Designing a minibinder for a Bremerella YdhG-like protein

How can a small protein cover exposed aromatic rings while also satisfying the positive charges beside them? That is the problem posed by this site on a YdhG-like domain-containing protein from Bremerella, where strands and loops mix tryptophan, tyrosine and phenylalanine with arginine and lysine.

The target sequence is: MGNRRPSGVFSPKDLLADFPLSVRDTAQSLRKLVKEAVPDVREKAYPGWRIIGYRQSFYFAFIQPKADHVRLGFQWGTRLPDEEGLLEGEELSHIRYVPFESALDIPVDSITRLVQYASCHK

The starting binder, 69 residues long, is: MPEIDFEKLREELLAETKKRIAAHEGEPTEDEIDDWAEEITLAAKKKLGAGDDPPHYIFLYFDIWNRIN

In silico complex, binder last:
């Protein structure tokens, strides 16, 4: 099943236009990574939450741009295998995230595996 | 205790979303449920807390949608 894109809705590009170029570039790299890791993933930008959410049958991840970095968050981050110690957010009951200050900081293979695991394990 | 009981809040917001679904004329789409869950959780955040969007409310929003669909 492919993603659905309602006509005229708020887009990831609309969200990211409000952020500095370095944040925008980082978020766009993460978007590409998630869509390559989960090829039929549904992507939706949320103006109220200022995130880009990802689901197939359930929401499992989101990209949250910040003023000077981007967080890739996982809905049930506490359940992810994190052998490399990439996940932050220990104060949170369920969500964990990985912060990135630039696209160059993204460990692509490791992040791809986290995304794929999250998409298959609710 | 000054902390928000997010487990209790989660169940209350789920119930509110289900009530809106029950009142809806016809079967709502997944996107309509998505919009309602977002609206309900943002309203709760505005009423109960100030500051940056904490991950707790993002979790509540997605959790409500996931449990309904």

All structures and binding effects here are computed rather than measured, so they may be mistaken.

The binder meets the target with helix 2, which brings several acidic side chains, and helix 3, which is rich in aromatic ones. Each candidate is made from the best design so far, the incumbent, and compared with it. Changes always refer to binder positions.

1. How should F59I/N66S rank against the incumbent? About level in predicted binding, so the starting design stays. On helix 3, Ile59 still rests against the target's Gln75 and Trp76, but loses Phe59's backbone hydrogen bond to Gln75 and its packing with His94 and Ile95. Ser66 gives up Asn66's hold on target Phe58 and Tyr59. The binder shifts, and new contacts with target Arg42 may offset these losses.

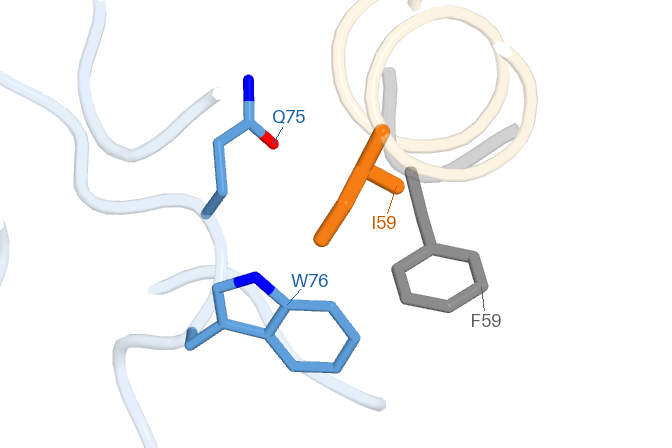
F59I beside target Gln75 and Trp76, with the old binder laid onto the new pose, the old side chain gray, the new one orange and target residues blue. The close-ups each come from a single predicted structure, whose polar contacts are dashed; the discussion ignores those that don't recur across predictions.

2. T41Y: keep or toss? Toss; predicted binding is far worse. Thr41, on helix 2, only grazes the target's Trp49, and with tyrosine there the binder cannot be placed reliably. A large ring may simply not fit where the small threonine sits.

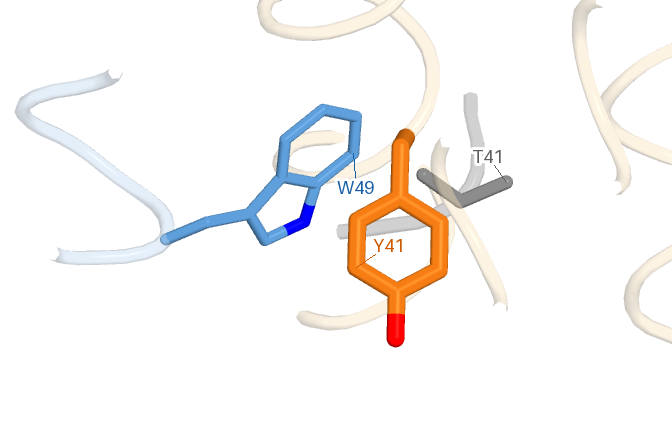
T41Y shown with the target's Trp49.

3. Is E30F/L42E better, worse or a tie? Worse, by prediction, and it is dropped. In the incumbent's helix 2, Glu30 forms a salt bridge with target Arg55, while Leu42 lies against target Gly48 and Trp49. The candidate has no dependable bound structure. Removing a charge partner and putting a carboxylate against a ring could each be costly.

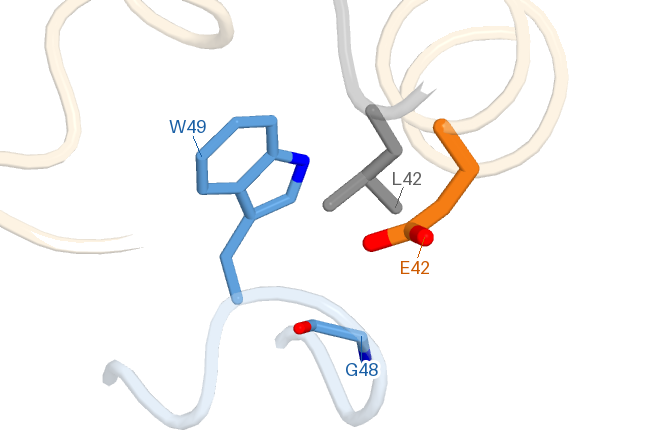
L42E shown with the target's Gly48 and Trp49.

4. How would you describe the impact of W65F? Positive, according to the prediction, and this candidate becomes the incumbent. On helix 3, Phe65 leans on the target's Arg55 and Tyr59 just as tryptophan does. The smaller ring may let its neighbours settle: binder Asp31 gains a salt bridge to Arg55 and binder Tyr61 a hydrogen bond to Tyr59, although some contacts with target Tyr46 and Trp49 lapse.

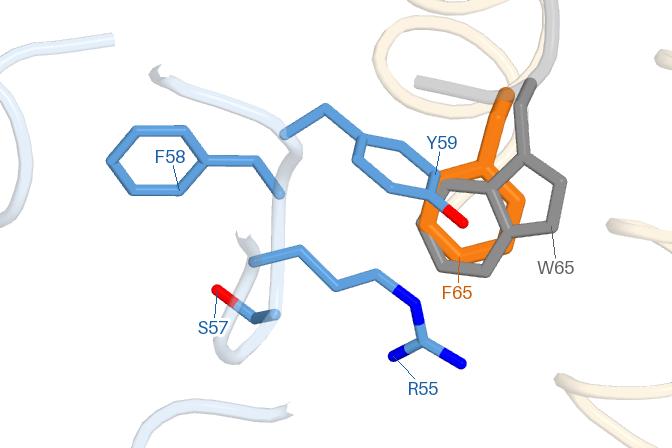
W65F among the target's Arg55, Ser57, Phe58 and Tyr59.

5. Is the binder better or worse after K45I/P55F? It is predicted to bind far worse, so the incumbent stands. Beforehand, Lys45 on helix 2 brushes target Trp49, and Pro55 at the start of helix 3 touches target Leu92. Afterwards, no trustworthy arrangement emerges. Phenylalanine might crowd that corner, but its effect cannot be separated from that of Ile45.

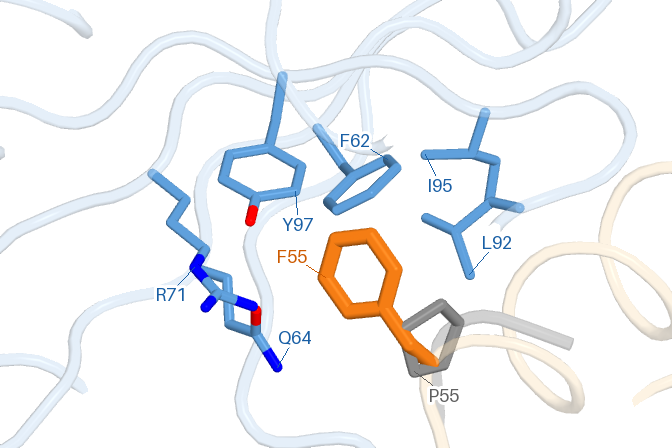
P55F with the target's Phe62, Gln64, Arg71, Leu92, Ile95 and Tyr97.

6. What would you predict for target engagement after E38D/D63N? Weaker engagement is expected, and neither change is kept. Glu38 on helix 2 lies across the target's Tyr46 and Trp49; the shorter Asp38 trades that packing for a hydrogen bond to Trp49. Position 63 on helix 3 only skims target Gln75 and Trp76 either way. Reduced ring coverage is a plausible cause, though the lost charge at 63 could also matter.

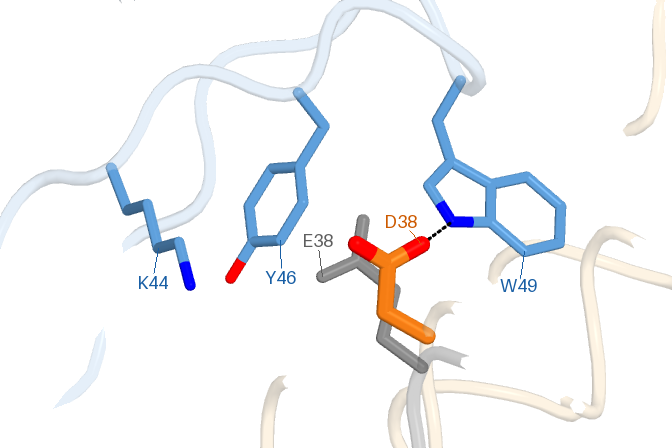
E38D beside the target's Lys44, Tyr46 and Trp49.

7. Where should E30Q/F62L rank against the incumbent? Below it in predicted binding, so it is set aside. Neutral Gln30 loses the salt bridge to target Arg55. The binder's Phe62, on helix 3, meets the target's Tyr59, Phe62 and Gln75, whereas leucine reaches only Tyr59. The binder also shifts and loses salt bridges from its Asp31 and Asp34, suggesting damage along both helices.

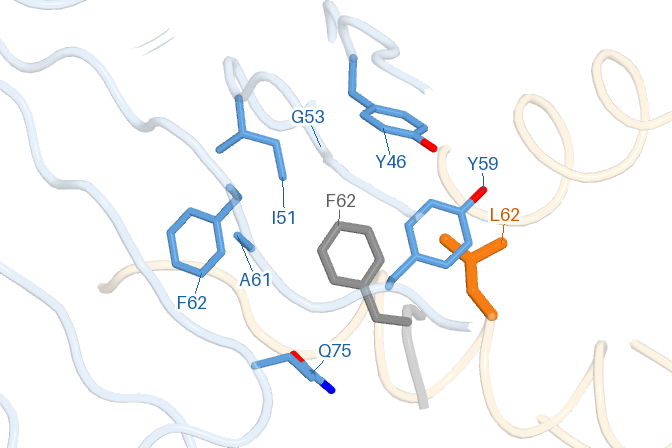
F62L with target residues including Tyr59, Phe62 and Gln75.

8. D31Q/F59N/N66G: keep or toss? Toss; modelled binding falls sharply. On helix 2, Gln31 lacks the charge that pairs Asp31 with target Arg42 and Arg55. Asn59 retains only target Ile95 from among Phe59's partners, and Gly66 lets go of target Phe58 and Tyr59. Glycine also tends to loosen helices. Any of these losses could contribute.

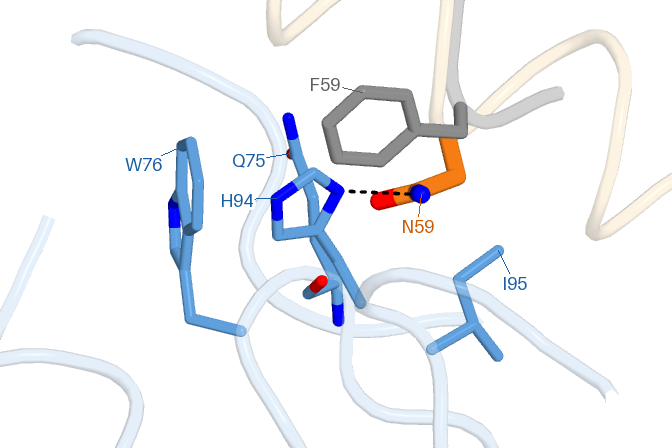
F59N with the target's Gln75, Trp76, His94 and Ile95.

9. Which tag fits P55I/N69D: better, worse or tie? A predicted tie, which leaves the incumbent in place. Ile55 keeps proline's contact with target Leu92 and adds the target's Phe62, Arg71, Ile95 and Tyr97. At the binder's tail, Asp69 loses Asn69's hydrogen bond to the backbone of target Ser57, while binder Asp31 switches salt-bridge partners. Gains and losses may cancel.

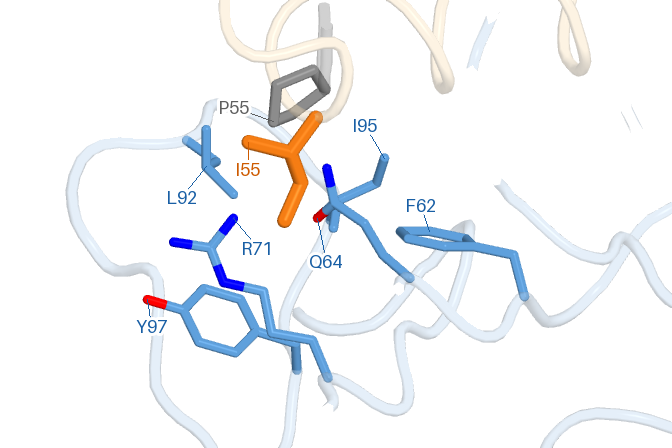
P55I among the target's Phe62, Gln64, Arg71, Leu92, Ile95 and Tyr97.

10. What impact does I58V/F65M have on binding? A strongly negative one, as computed, so both changes are discarded. On helix 3, Val58 keeps Ile58's contact with target Phe62 but exchanges target Ile51 for Trp49 and Ile95. Met65 holds target Tyr59 but leaves Arg55, which also loses its salt bridge to binder Asp31. A flat ring may support that arginine better than a flexible chain, though valine could share the blame.

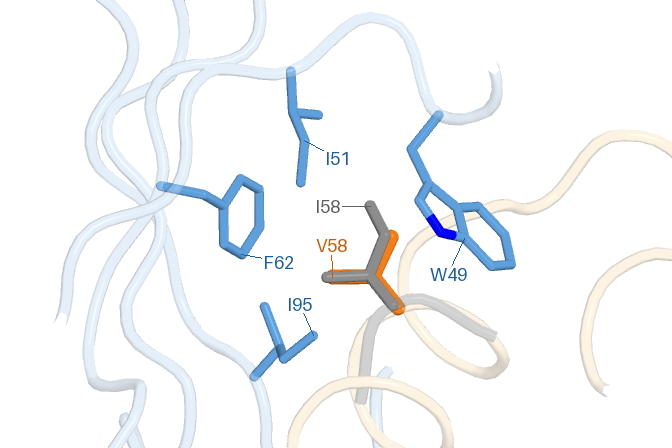
I58V with the target's Trp49, Ile51, Phe62 and Ile95.

11. Does E30D leave the binder better or worse than the incumbent? Worse in predicted binding, so Glu30 stays. Aspartate has the same charge but is one methylene shorter, and the salt bridge with target Arg55 dwindles to a glancing contact. Reach appears to matter here along with charge.

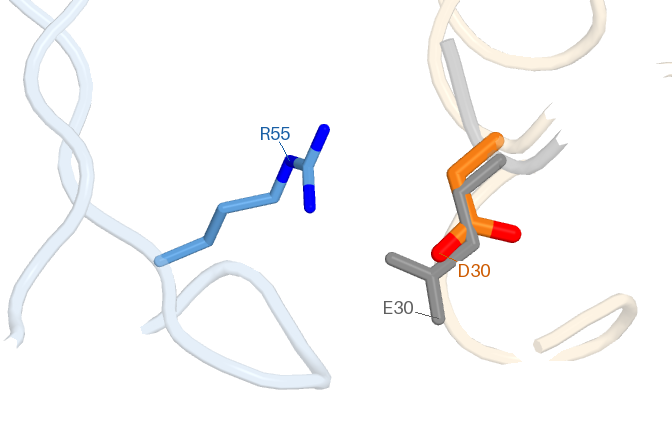
E30D beside the target's Arg55.

12. What consequence would you expect from E30R? Engagement is predicted to weaken, and the change is rejected. Arg30 forms a hydrogen bond to the backbone of target Ser57, but it puts a positive charge near target Arg55, where glutamate offers a salt bridge. The repulsion and lost pairing probably outweigh the new bond.

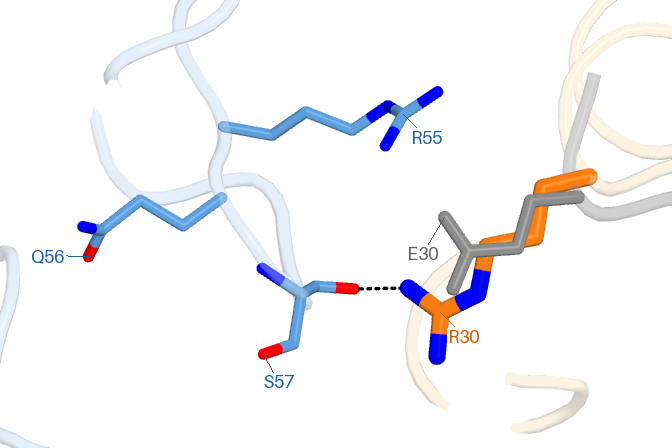
E30R beside the target's Arg55, Gln56 and Ser57.

13. How should F62M rank against the incumbent? Below it, by prediction, so phenylalanine remains. Methionine keeps target Tyr59 and picks up Tyr46, but loses the target's Phe62 and Gln75. Binder Ile58 also parts from target Phe62. Since this change comes alone, it suggests that hydrophobicity is not enough and the ring's broad, rigid shape matters.

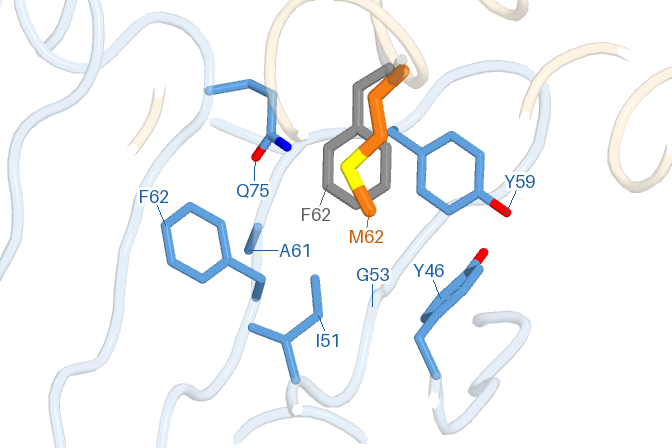
F62M with target residues including Tyr46, Tyr59, Phe62 and Gln75.

14. E30Q/F59L: keep or toss? Toss; computed binding is much worse. The changes remove the charge facing target Arg55 and the ring lying against target Gln75, Trp76, His94 and Ile95. The resulting complex is too uncertain for its contacts to explain the size of the drop.

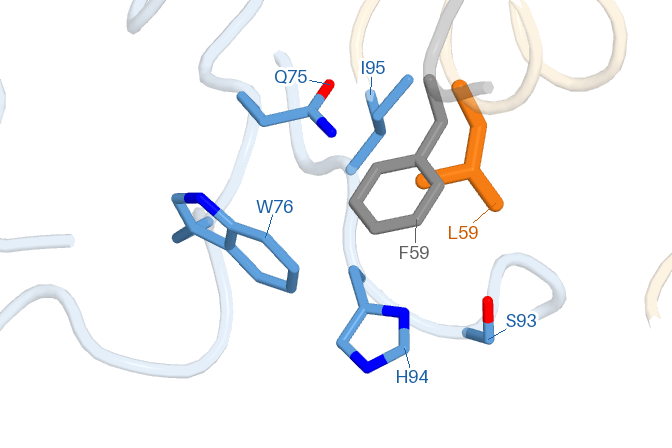
F59L with the target's Gln75, Trp76, Ser93, His94 and Ile95.

15. Would you tag E38Y/K45Y/F59E better, worse or tie? Better in predicted binding, and all three changes enter the incumbent. Tyr38 covers target Tyr46 and Trp49, as glutamate does, and adds packing and a hydrogen bond at the backbone of target Gly48. Tyr45 settles against Trp49, which lysine hardly reaches. Glu59 gives up packing with target Gln75 and Trp76 but keeps the backbone bond to Gln75 and gains hydrogen bonds to the backbone of His94 and Ile95. Binder Asp53 also gains salt bridges to target Lys66 and Arg71. Ring packing and polar pairing may both help, but no change is isolated.

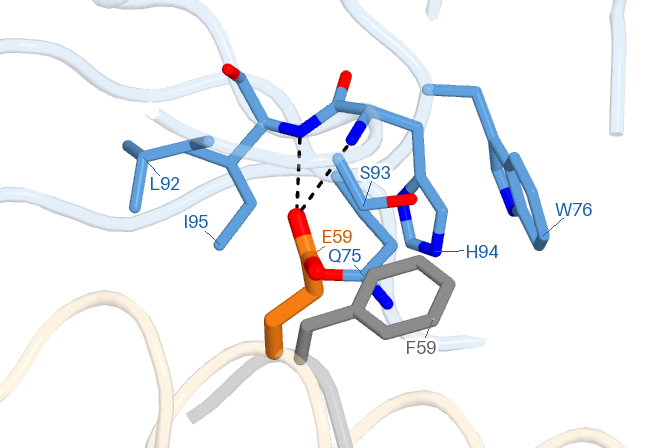
F59E with the target's Gln75, Trp76 and Leu92 through Ile95.

16. How would you describe the effect of D35A/F62A/N66D? Strongly negative for predicted binding, so the incumbent holds. Ala35 on helix 2 loses the salt bridge to target Lys44. Ala62 touches only target Gln75, abandoning the target's Ile51, Tyr59 and Phe62. Asp66 loses asparagine's hydrogen bond to the Tyr59 backbone and makes only faint contacts. The missing ring fits the earlier results at 62, although all three changes may contribute.

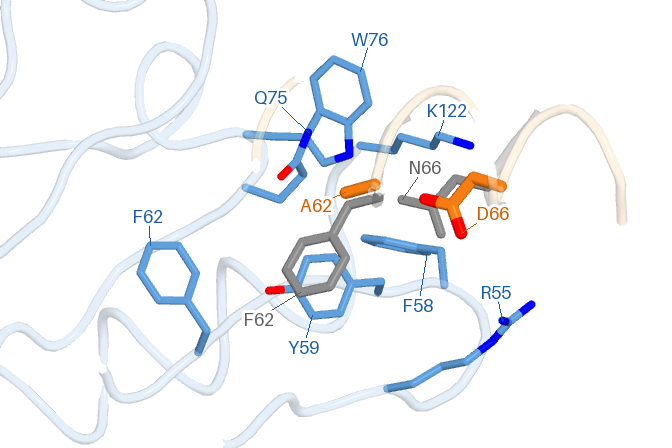
F62A/N66D with target residues including Phe58, Tyr59, Phe62 and Gln75.

17. Is the binder better or worse after E32Q/Y61H? It is predicted to bind far better and becomes the incumbent. On helix 3, His61 preserves tyrosine's packing against target Tyr46 and Trp49, but hydrogen-bonds to Trp49 instead of the target's Tyr46 and Tyr59. Position 32 on helix 2 makes no lasting target contact in either form. The compact polar ring may fit better, and Gln32 may ease repulsion within an acidic helix, but the contacts alone do not explain so large a gain.

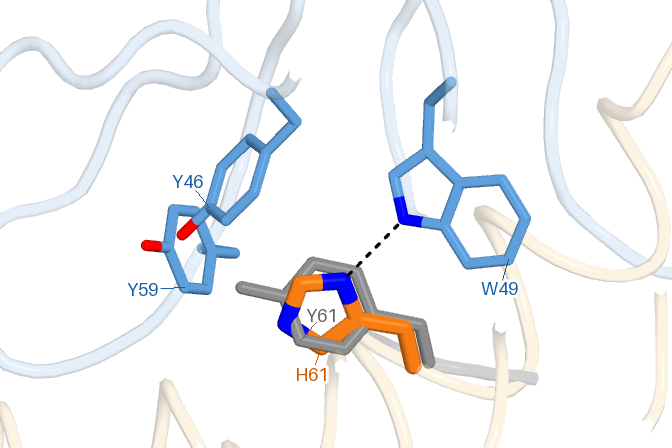
Y61H among the target's Tyr46, Trp49 and Tyr59.

The best design overall is candidate 17, which carries E32Q/E38Y/K45Y/F59E/Y61H/W65F. Its interface is modelled with confidence, and its predicted binding is far better than that of the start.

Its sequence is: MPEIDFEKLREELLAETKKRIAAHEGEPTEDQIDDWAYEITLAAYKKLGAGDDPPHYIELHFDIFNRIN

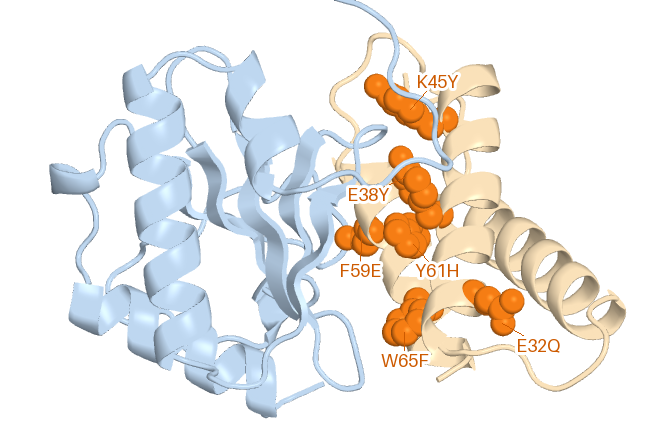
The whole final complex, with the target pale blue, the binder pale orange and side chains that differ from the start as orange spheres.

What, then, does this target want? The predictions favor an acidic stretch on helix 2, with binder Glu30, Asp31, Asp34 and Asp35 facing target Arg42, Lys44 and Arg55. Position 30 is the clearest case, apparently needing both the length and the charge of glutamate. On helix 3, they favor phenylalanine at 62, against the target's Ile51, Tyr59 and Phe62, and at 65, against its Arg55 and Tyr59.

They also favor surrounding the target's Trp49 with rings and hydrophobic side chains, here binder Tyr38, Leu42, Tyr45, Tyr57, Ile58 and His61, with hydrogen bonds from 38 and 61. Binder position 59 need not be aromatic, since glutamate can engage the target backbone at His94 and Ile95. The choices at 38, 45, 59 and 61 are supported only as parts of combinations.

The predictions argue against shortening or reversing the charged side chain at binder position 30, putting tyrosine at 41, or removing the ring at 62. Less certainly, because other changes accompany them, they disfavor giving up the salt bridges at 31 and 35 or the ring at 65.